# Nanobody substitutions against a bacterial A/B barrel protein

The target is a bacterial stress responsive A/B barrel domain protein, or possibly one domain of it.

Target sequence: MPATPSLRHVVLFAFKSDASQEAVDAVVADFGRLPAEIPVIAAYEWGTNVSPEGLNQGFTHCFTLTFASDADRDAYLVHPAHQRFVSTLGSCLERSLVVDYWTRP

The site is mostly helical, with adjoining loop and strand residues. The binder is a 118-residue nanobody, and numbering runs sequentially along each chain rather than by an antibody scheme.

Starting binder: EVQLVESGGGLVQPGRSLTLSCAASGFTFDKYIMGWYRQAPGKQRELVAAIRGDTTWYADSVKGRFTISRDNAKNSIYLQMNSLRPEDTALYYCARITYVGILLDYVWGQGTQVTVSS

Co-folded model of the target and the binder:
């Protein structure tokens, strides 16, 4: 059967130069707890930049979430666990970049 | 100037219903997350229900009993509260929630008291 399109929510983080490794690790751990707390997250993966081209523009961490629909993505955005997570980021996060797209065959 | 004005609170008996209203001025809420929060005595303020566009979210403690809705023409949101319980007693706040970059930014109303008591 043909696969139904999914919504990808791709999040890139650049951390402040003075952010401690402990603070960065806490952000990664906190993000990784969201799938258990927010059931509409259908898939979750993350990693750090290993591209050798030097084109990452300071973004070092990439988090990719999959949703079955844009309604599920919106439910994620308003969920209090997500809002709580976001509220903890301002002390160590320099920039974020977010791209949402529907998967193509 | 951005303002949120809540109304509709009061004293009600357990099992009864109440509707809260929040009128927004100084902005239109079509691109914002709007929410109802509550704060019981001695507790932290907690999100009860939220809406963005047609998407809604509810705290587990109120699912099936409370309904958030919006009226874009009146620039207002509502909270229909059915089957009220004493633990729903709280000061209820309307809020606009935005992301400024990665940070949360809130605009709060003054609050409206809901008291559920025999």
């Amino acid at each position: 059967m043909p696969a139904t399109p999914s919504l990808r929510h791709v999040v890139l983080f650049a951390f402040k130069s003075d952010a401690s490794q402990e603070a960065v690790d806490a952000v990664v751990a906190d993000f990784g707890r969201l799938p258990a707390e927010i059931p509409v997250i259908a898939a979750y993966e993350w990693g750090t930049n290993v591209s050798p081209e030097g084109l990452n523009q300071g973004f070092t961490h990439c988090f990719t979430l999959t949703f079955a629909s844009d309604a599920d993505r919106d439910a994620y955005l308003v969920h209090p666990a997500h809002q709580r997570f976001v509220s903890t980021l301002g002390s160590c996060l320099e920039r974020s970049l977010v791209v949402d797209y529907w998967t193509r065959p | 100037e951005v303002q949120l004005v809540e109304s509709g609170g009061g004293l009600v008996q357990p099992g009864r219903s109440l509707t809260l209203s929040c009128a927004a001025s100084g902005f239109t809420f079509d691109k914002y997350i709007m929410g109802w929060y509550r704060q019981a005595p001695g507790k932290q303020r907690e999100l009860v229900a939220a809406i963005r566009g047609d998407t809604t979210w509810y705290a587990d403690s109120v699912k099936g009993r409370f309904t958030i809705s919006r009226d874009n023409a009146k620039n207002s949101i509502y909270l229909q509260m059915n089957s009220l319980r004493p633990e729903d007693t709280a000061l209820y706040y309307c809020a606009r929630i935005t992301y400024v970059g990665i940070l949360l930014d809130y605009v709060w109303g003054q609050g409206t008291q809901v008291t559920v008591s025999s």

Initially, the binder's CDR2 loop lies against target Asp74, Ala75 and Val78 through Pro80, and its CDR1 residue Ile33 also meets Val78. Its framework Tyr37 hydrogen-bonds to target Gln83, while CDR3 extends from target Leu77 to Leu93.

All structures and outcomes here are computed predictions, untested by experiment.

## 1. I97R and I102D

Swapping in I97R and I102D is predicted to leave a far weaker binder. In the starting CDR3, Ile97 grazes target Gln83, and Ile102 rests against target Phe13, Leu89 and Leu93. The candidate cannot be placed reliably. Burying aspartate in that hydrophobic patch is probably costly, although the arginine may contribute. The starting design remains the current lead.

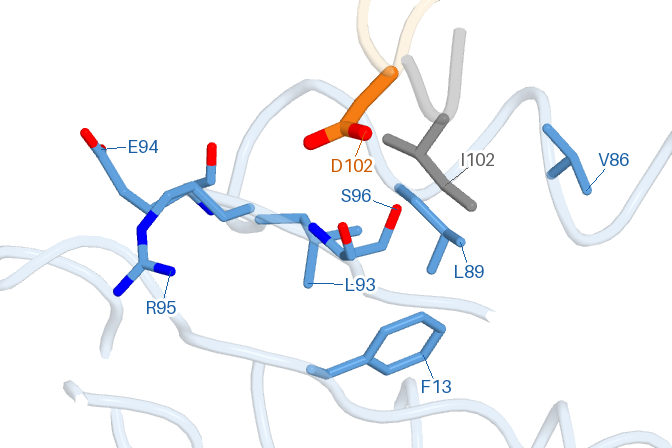
I102D laid onto the earlier design's pose, with the old side chain gray, the new one orange, and target residues including Phe13, Leu89 and Leu93 blue. Each close-up shows one of several predicted models, with close polar atoms joined by dashes; the text counts only contacts that most of the models share.

## 2. L104F

Computed for L104F: much weaker binding to the target. Leu104 in CDR3 sits against target Gln83 and Val86, and with phenylalanine no dependable binding arrangement emerges. A rigid ring may fit poorly against this helix. The substitution is dropped.

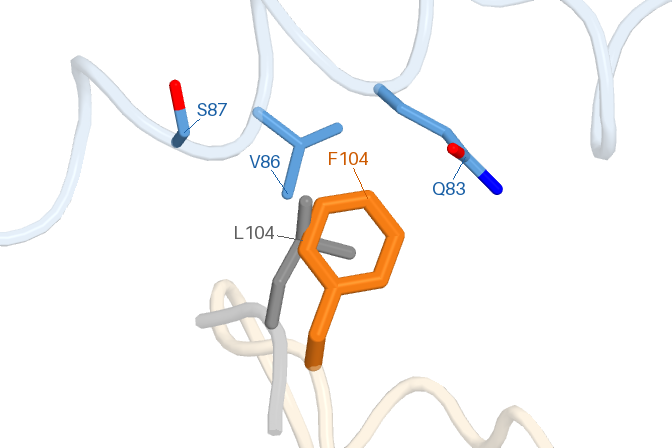
L104F beside target Gln83, Val86 and Ser87.

## 3. L103G and L104M

With L103G and L104M, the nanobody is expected to bind more strongly. In CDR3, Leu103 only brushes target Val86 and Gly90, and glycine keeps a faint contact with Val86. Met104 retains leucine's contacts with target Gln83 and Val86 and adds Ser87. Elsewhere, binder Leu47 now meets target Pro80, and the backbone of binder Gly101 hydrogen-bonds to target Ser96.

Flexible methionine may follow the helix while glycine lets the loop settle, but their effects cannot be separated. Both enter the current lead.

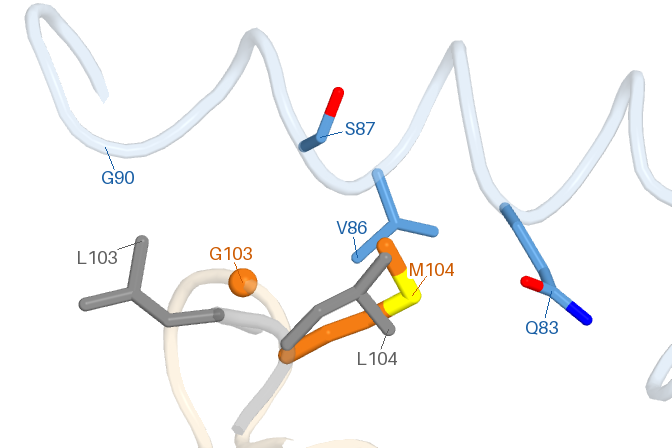
L104M and L103G with target Gln83, Val86, Ser87 and Gly90.

## 4. T55K and Y99N

Logged T55K and Y99N. Predicted affinity: worsened. Thr55 in CDR2 contacts target Asp74 and Ala75. Tyr99 in CDR3 lies against target Leu77, His82 and Val86, hydrogen-bonding to His82 and the Leu77 backbone. The candidate's placement is uncertain. Asparagine is probably too short to replace tyrosine's ring and hydroxyl, and lysine may crowd the helix. Neither is kept.

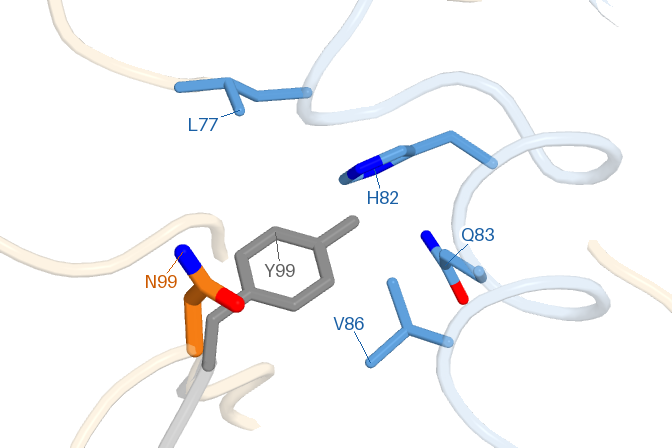
Y99N laid onto the earlier design's pose, near target Leu77, His82, Gln83 and Val86.

## 5. W57E

Swapping in W57E leaves a weaker binder in the prediction. Trp57 in CDR2 covers target Val78, His79 and Pro80, whereas the glutamate candidate finds no convincing position. In this background, losing the broad ring may remove needed nonpolar contact. The current lead stands.

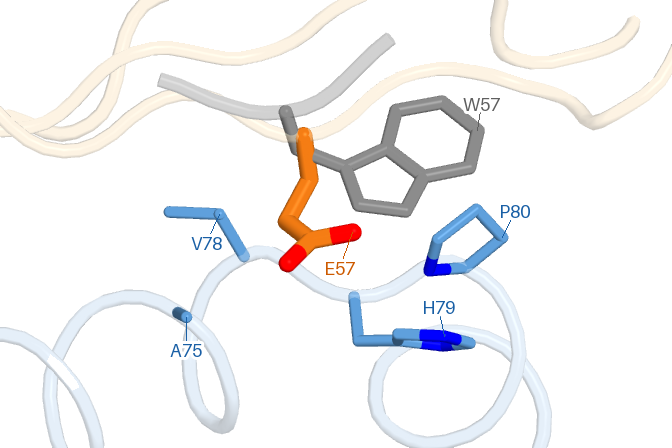
W57E with target Ala75, Val78, His79 and Pro80.

## 6. I97Y and M104H

Computed for I97Y with M104H: far weaker binding. In the current lead's CDR3, Ile97 skims target Gln83, while Met104 runs along target Gln83, Val86 and Ser87. The new complex is too uncertain to interpret. As with L104F, a ring at binder position 104 may fit badly, though the bulky tyrosine could also be responsible. Both are discarded.

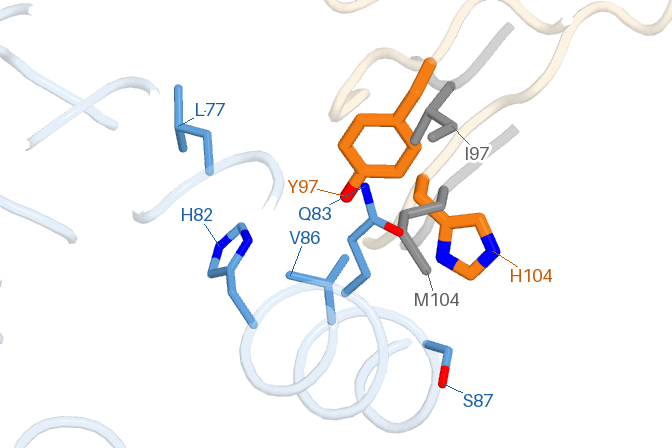
M104H and I97Y near target Leu77, His82, Gln83, Val86 and Ser87.

## 7. R52K

If the binder carries R52K, it is expected to bind about as strongly. Arg52 in CDR2 contacts target Asp74 and forms a salt bridge with it, but sits near the like charge of target Arg73. Lysine keeps both interactions with Asp74 and avoids that close approach, with no evident benefit. The current lead keeps Arg52.

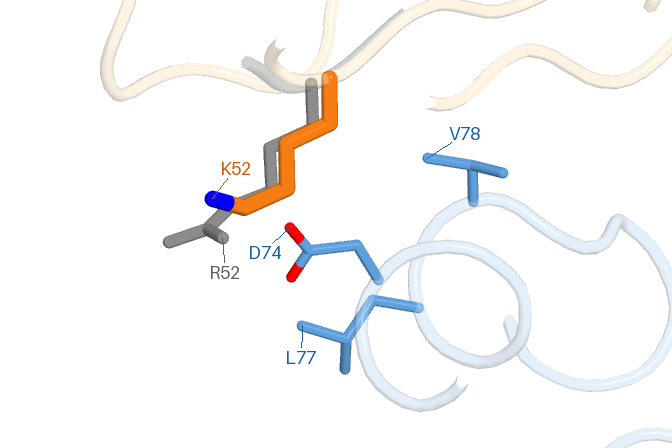
R52K beside target Asp74, Leu77 and Val78.

## 8. G53R and I102P

Logged G53R and I102P. Modelled affinity: improved. Gly53 in CDR2 has no consistent partner, whereas arginine forms salt bridges with target Asp70 and Asp74, despite nearby target Arg73. In CDR3, Ile102 by now lies against target Leu93, Glu94 and Arg95. Proline keeps the Leu93 contact, and its backbone hydrogen-bonds to that of target Gly90.

Charge pairing, a stiffer loop or both could explain the gain. The pair is carried forward.

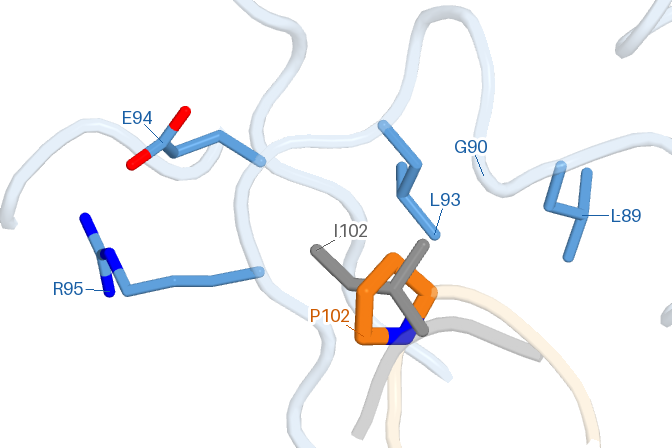
I102P with target Leu89, Gly90, Leu93, Glu94 and Arg95.

## 9. G103M

Swapping in G103M is predicted to weaken binding. Gly103 in CDR3 grazes target Val86, and methionine adds only a glancing contact with target Gly90. Meanwhile, binder Leu47 loses its contact with target Pro80. A larger side chain may shift the nanobody's seating while offering little in return. Glycine stays.

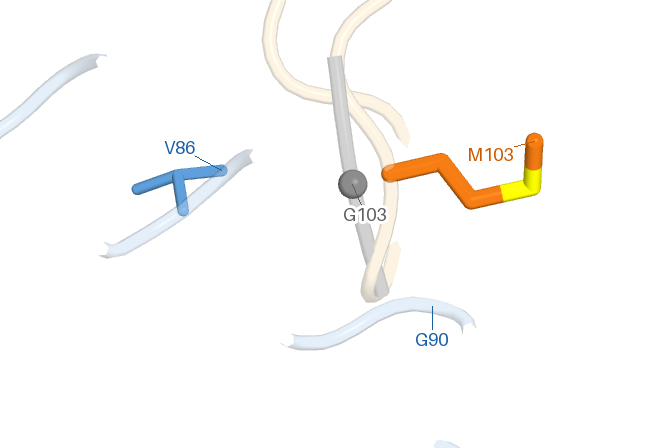
G103M near target Val86 and Gly90.

## 10. A50I and Y99R

Computed for A50I with Y99R: much weaker binding. The nanobody also sits differently on the target. In CDR2, Ala50 only brushes target Val78, while isoleucine engages target Asp74, Ala75 and Val78. In CDR3, Arg99 merely skims target Leu77, giving up tyrosine's hydrogen bonds and close packing.

Together with candidate 4, this suggests that binder Tyr99 is an anchor, although neither candidate changes it alone. The current lead is unchanged.

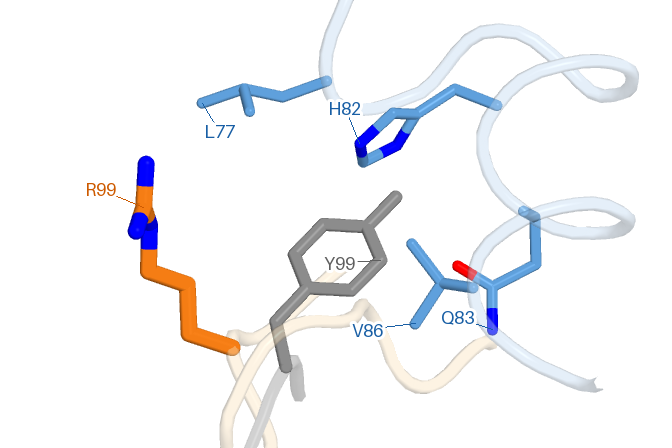
Y99R with target Leu77, His82, Gln83 and Val86.

## 11. W57F and Y106F

With W57F and Y106F, the nanobody is expected to bind less strongly. Binder Trp57 at this stage rests on target Pro80, and phenylalanine reaches target Val78 and His79 as well. In CDR3, Tyr106 lightly touches target Gln83, while Phe106 has no lasting contact. These changes do not readily explain the decline. Neither substitution is retained.

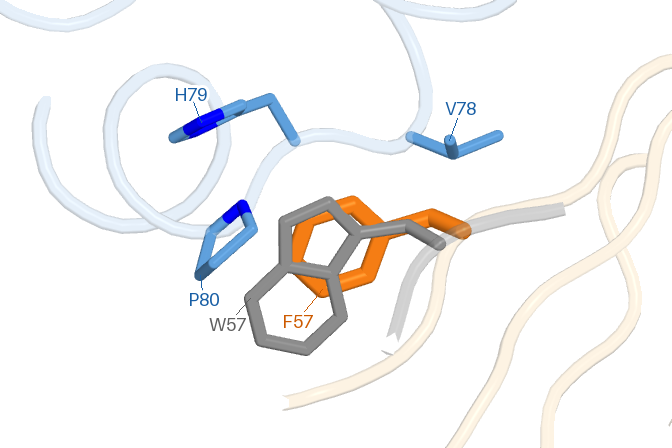
W57F beside target Val78, His79 and Pro80.

## 12. R52Y and W57S

Logged R52Y and W57S. Predicted affinity: roughly maintained. Binder Tyr52 trades arginine's salt bridge, and its closeness to target Arg73, for contact across target Asp74, Leu77 and Val78. Binder Ser57 leaves target Pro80 for Val78, touching it and hydrogen-bonding to its backbone. Binder Ile33 loses target Leu77, and binder Arg53 loses its bridge to target Asp70. Gains and losses seem to cancel, and the current lead stands.

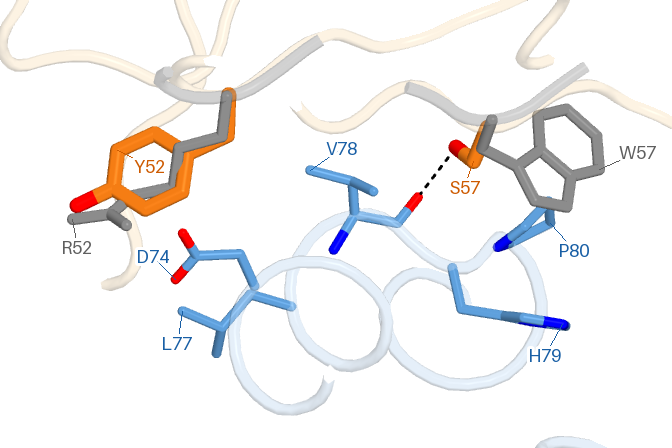
R52Y and W57S with target Asp74, Leu77, Val78, His79 and Pro80.

## 13. R52L and W57E

Swapping in R52L and W57E gives a stronger predicted binder. Binder Leu52 gives up the salt bridge but fits against target Asp74, Leu77 and Val78, removing a positive charge near target Arg73. Binder Glu57 contacts target Val78 and His79 instead of Pro80. Binder Arg53 again loses target Asp70.

W57E alone is unfavorable in candidate 5, so context appears to matter. Leucine may supply nonpolar contact that makes tryptophan dispensable, but the background now also includes G53R and I102P. This candidate becomes the current lead.

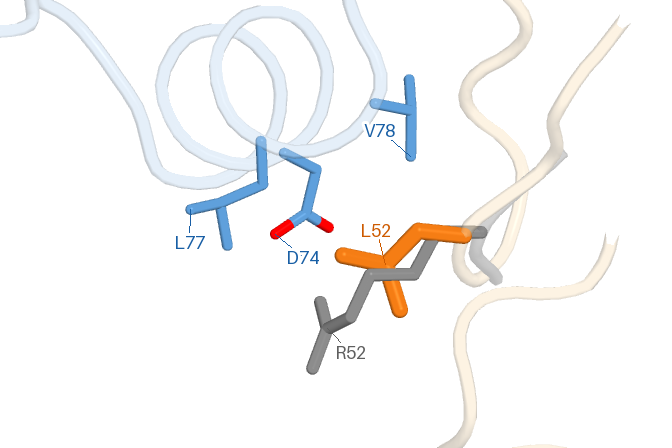
R52L beside target Asp74, Leu77 and Val78.

## 14. T56A

Computed for T56A: tighter binding to the target. At this CDR2 position, threonine and alanine both just graze target Val78, so the contacts do not explain the gain. An effect on loop shape is possible. Ala56 is carried forward.

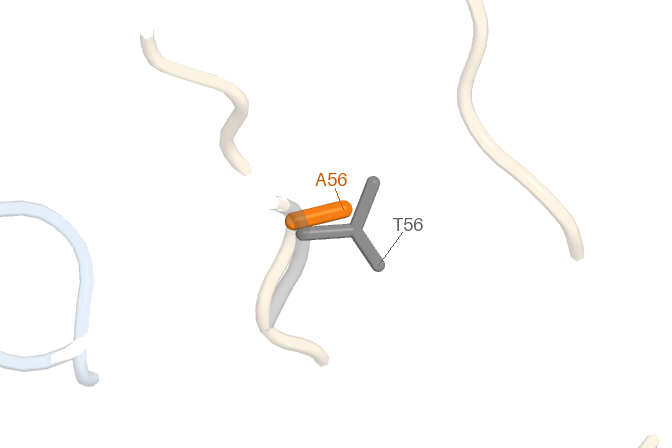
T56A, with no target residue close enough to be drawn.

## 15. R53Y and M104G

If the binder takes R53Y and M104G, it is expected to bind far less strongly. Binder Tyr53 touches target Asp74 but cannot replace arginine's salt bridge. Binder Gly104 only brushes target Val86, where methionine spans Gln83, Val86 and Ser87. Hydrogen bonds also vanish between binder Tyr99 and target His82, and between binder Pro102 and target Gly90.

Removing methionine may loosen CDR3, with the lost charge pair possibly adding to the cost. Both substitutions are dropped.

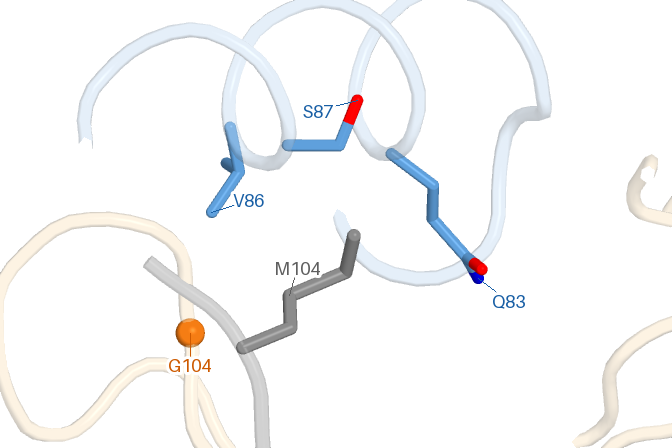
M104G with target Gln83, Val86 and Ser87.

## 16. T55V

Logged T55V. Computed affinity: essentially maintained. In CDR2, valine preserves threonine's contacts with target Asp74 and Ala75 and adds target Ala71. The side chains are similar in shape, which suggests the hydroxyl matters little. The current lead keeps Thr55.

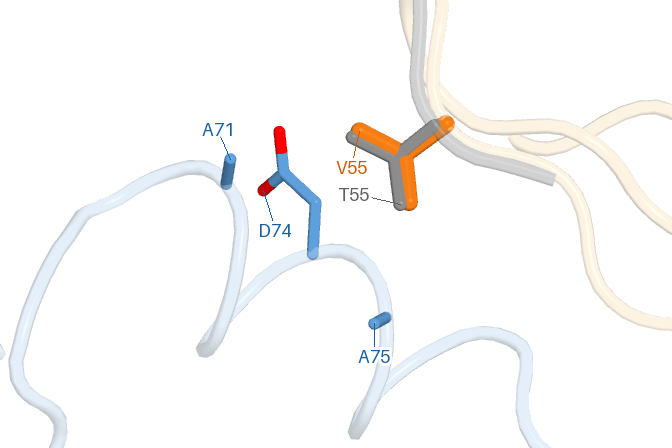
T55V beside target Ala71, Asp74 and Ala75.

## Final design and the target's preferences

The best design is candidate 14, carrying R52L, G53R, T56A, W57E, I102P, L103G and L104M. It is predicted to bind far better than the start, and its interface is modelled with confidence.

Final binder: EVQLVESGGGLVQPGRSLTLSCAASGFTFDKYIMGWYRQAPGKQRELVAAILRDTAEYADSVKGRFTISRDNAKNSIYLQMNSLRPEDTALYYCARITYVGPGMDYVWGQGTQVTVSS

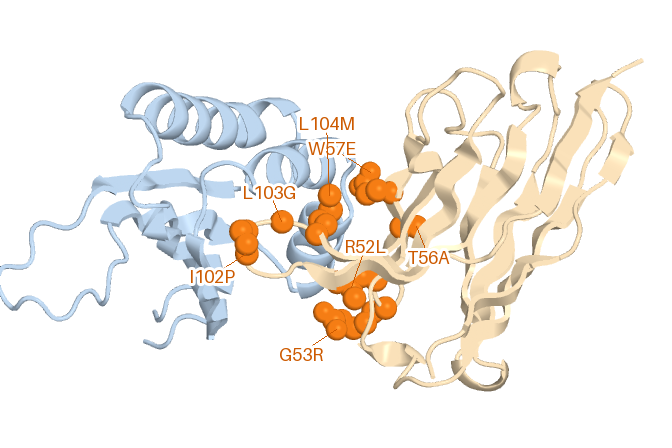
The whole final complex, with the target pale blue, the binder pale orange and side chains that differ from the start as orange spheres.

In CDR3, the predictions favor a hydrogen-bonding aromatic, Tyr99, against target Leu77 and His82, and a flexible hydrophobic chain, Met104, along target Gln83, Val86 and Ser87. Between them they favor a compact Gly101, Pro102 and Gly103 segment, whose backbone bonds to target Ser96 and Gly90.

In CDR2, they favor nonpolar Leu52 near target Leu77, positive Arg53 against target Asp74, a small branched residue at 55 and alanine at 56. Binder position 57 depends on its surroundings, with glutamate favored only in designs that also carry Leu52. Binder Ile33 and Ala50 provide nonpolar contact with target Val78, while framework Leu47 meets target Pro80 and Tyr37 hydrogen-bonds to target Gln83.

The predictions disfavor phenylalanine at binder position 104 and methionine at 103. With less certainty, because the substitutions come in pairs, they also argue against histidine or glycine at 104, aspartate at 102, larger residues at 97 and replacing Tyr99.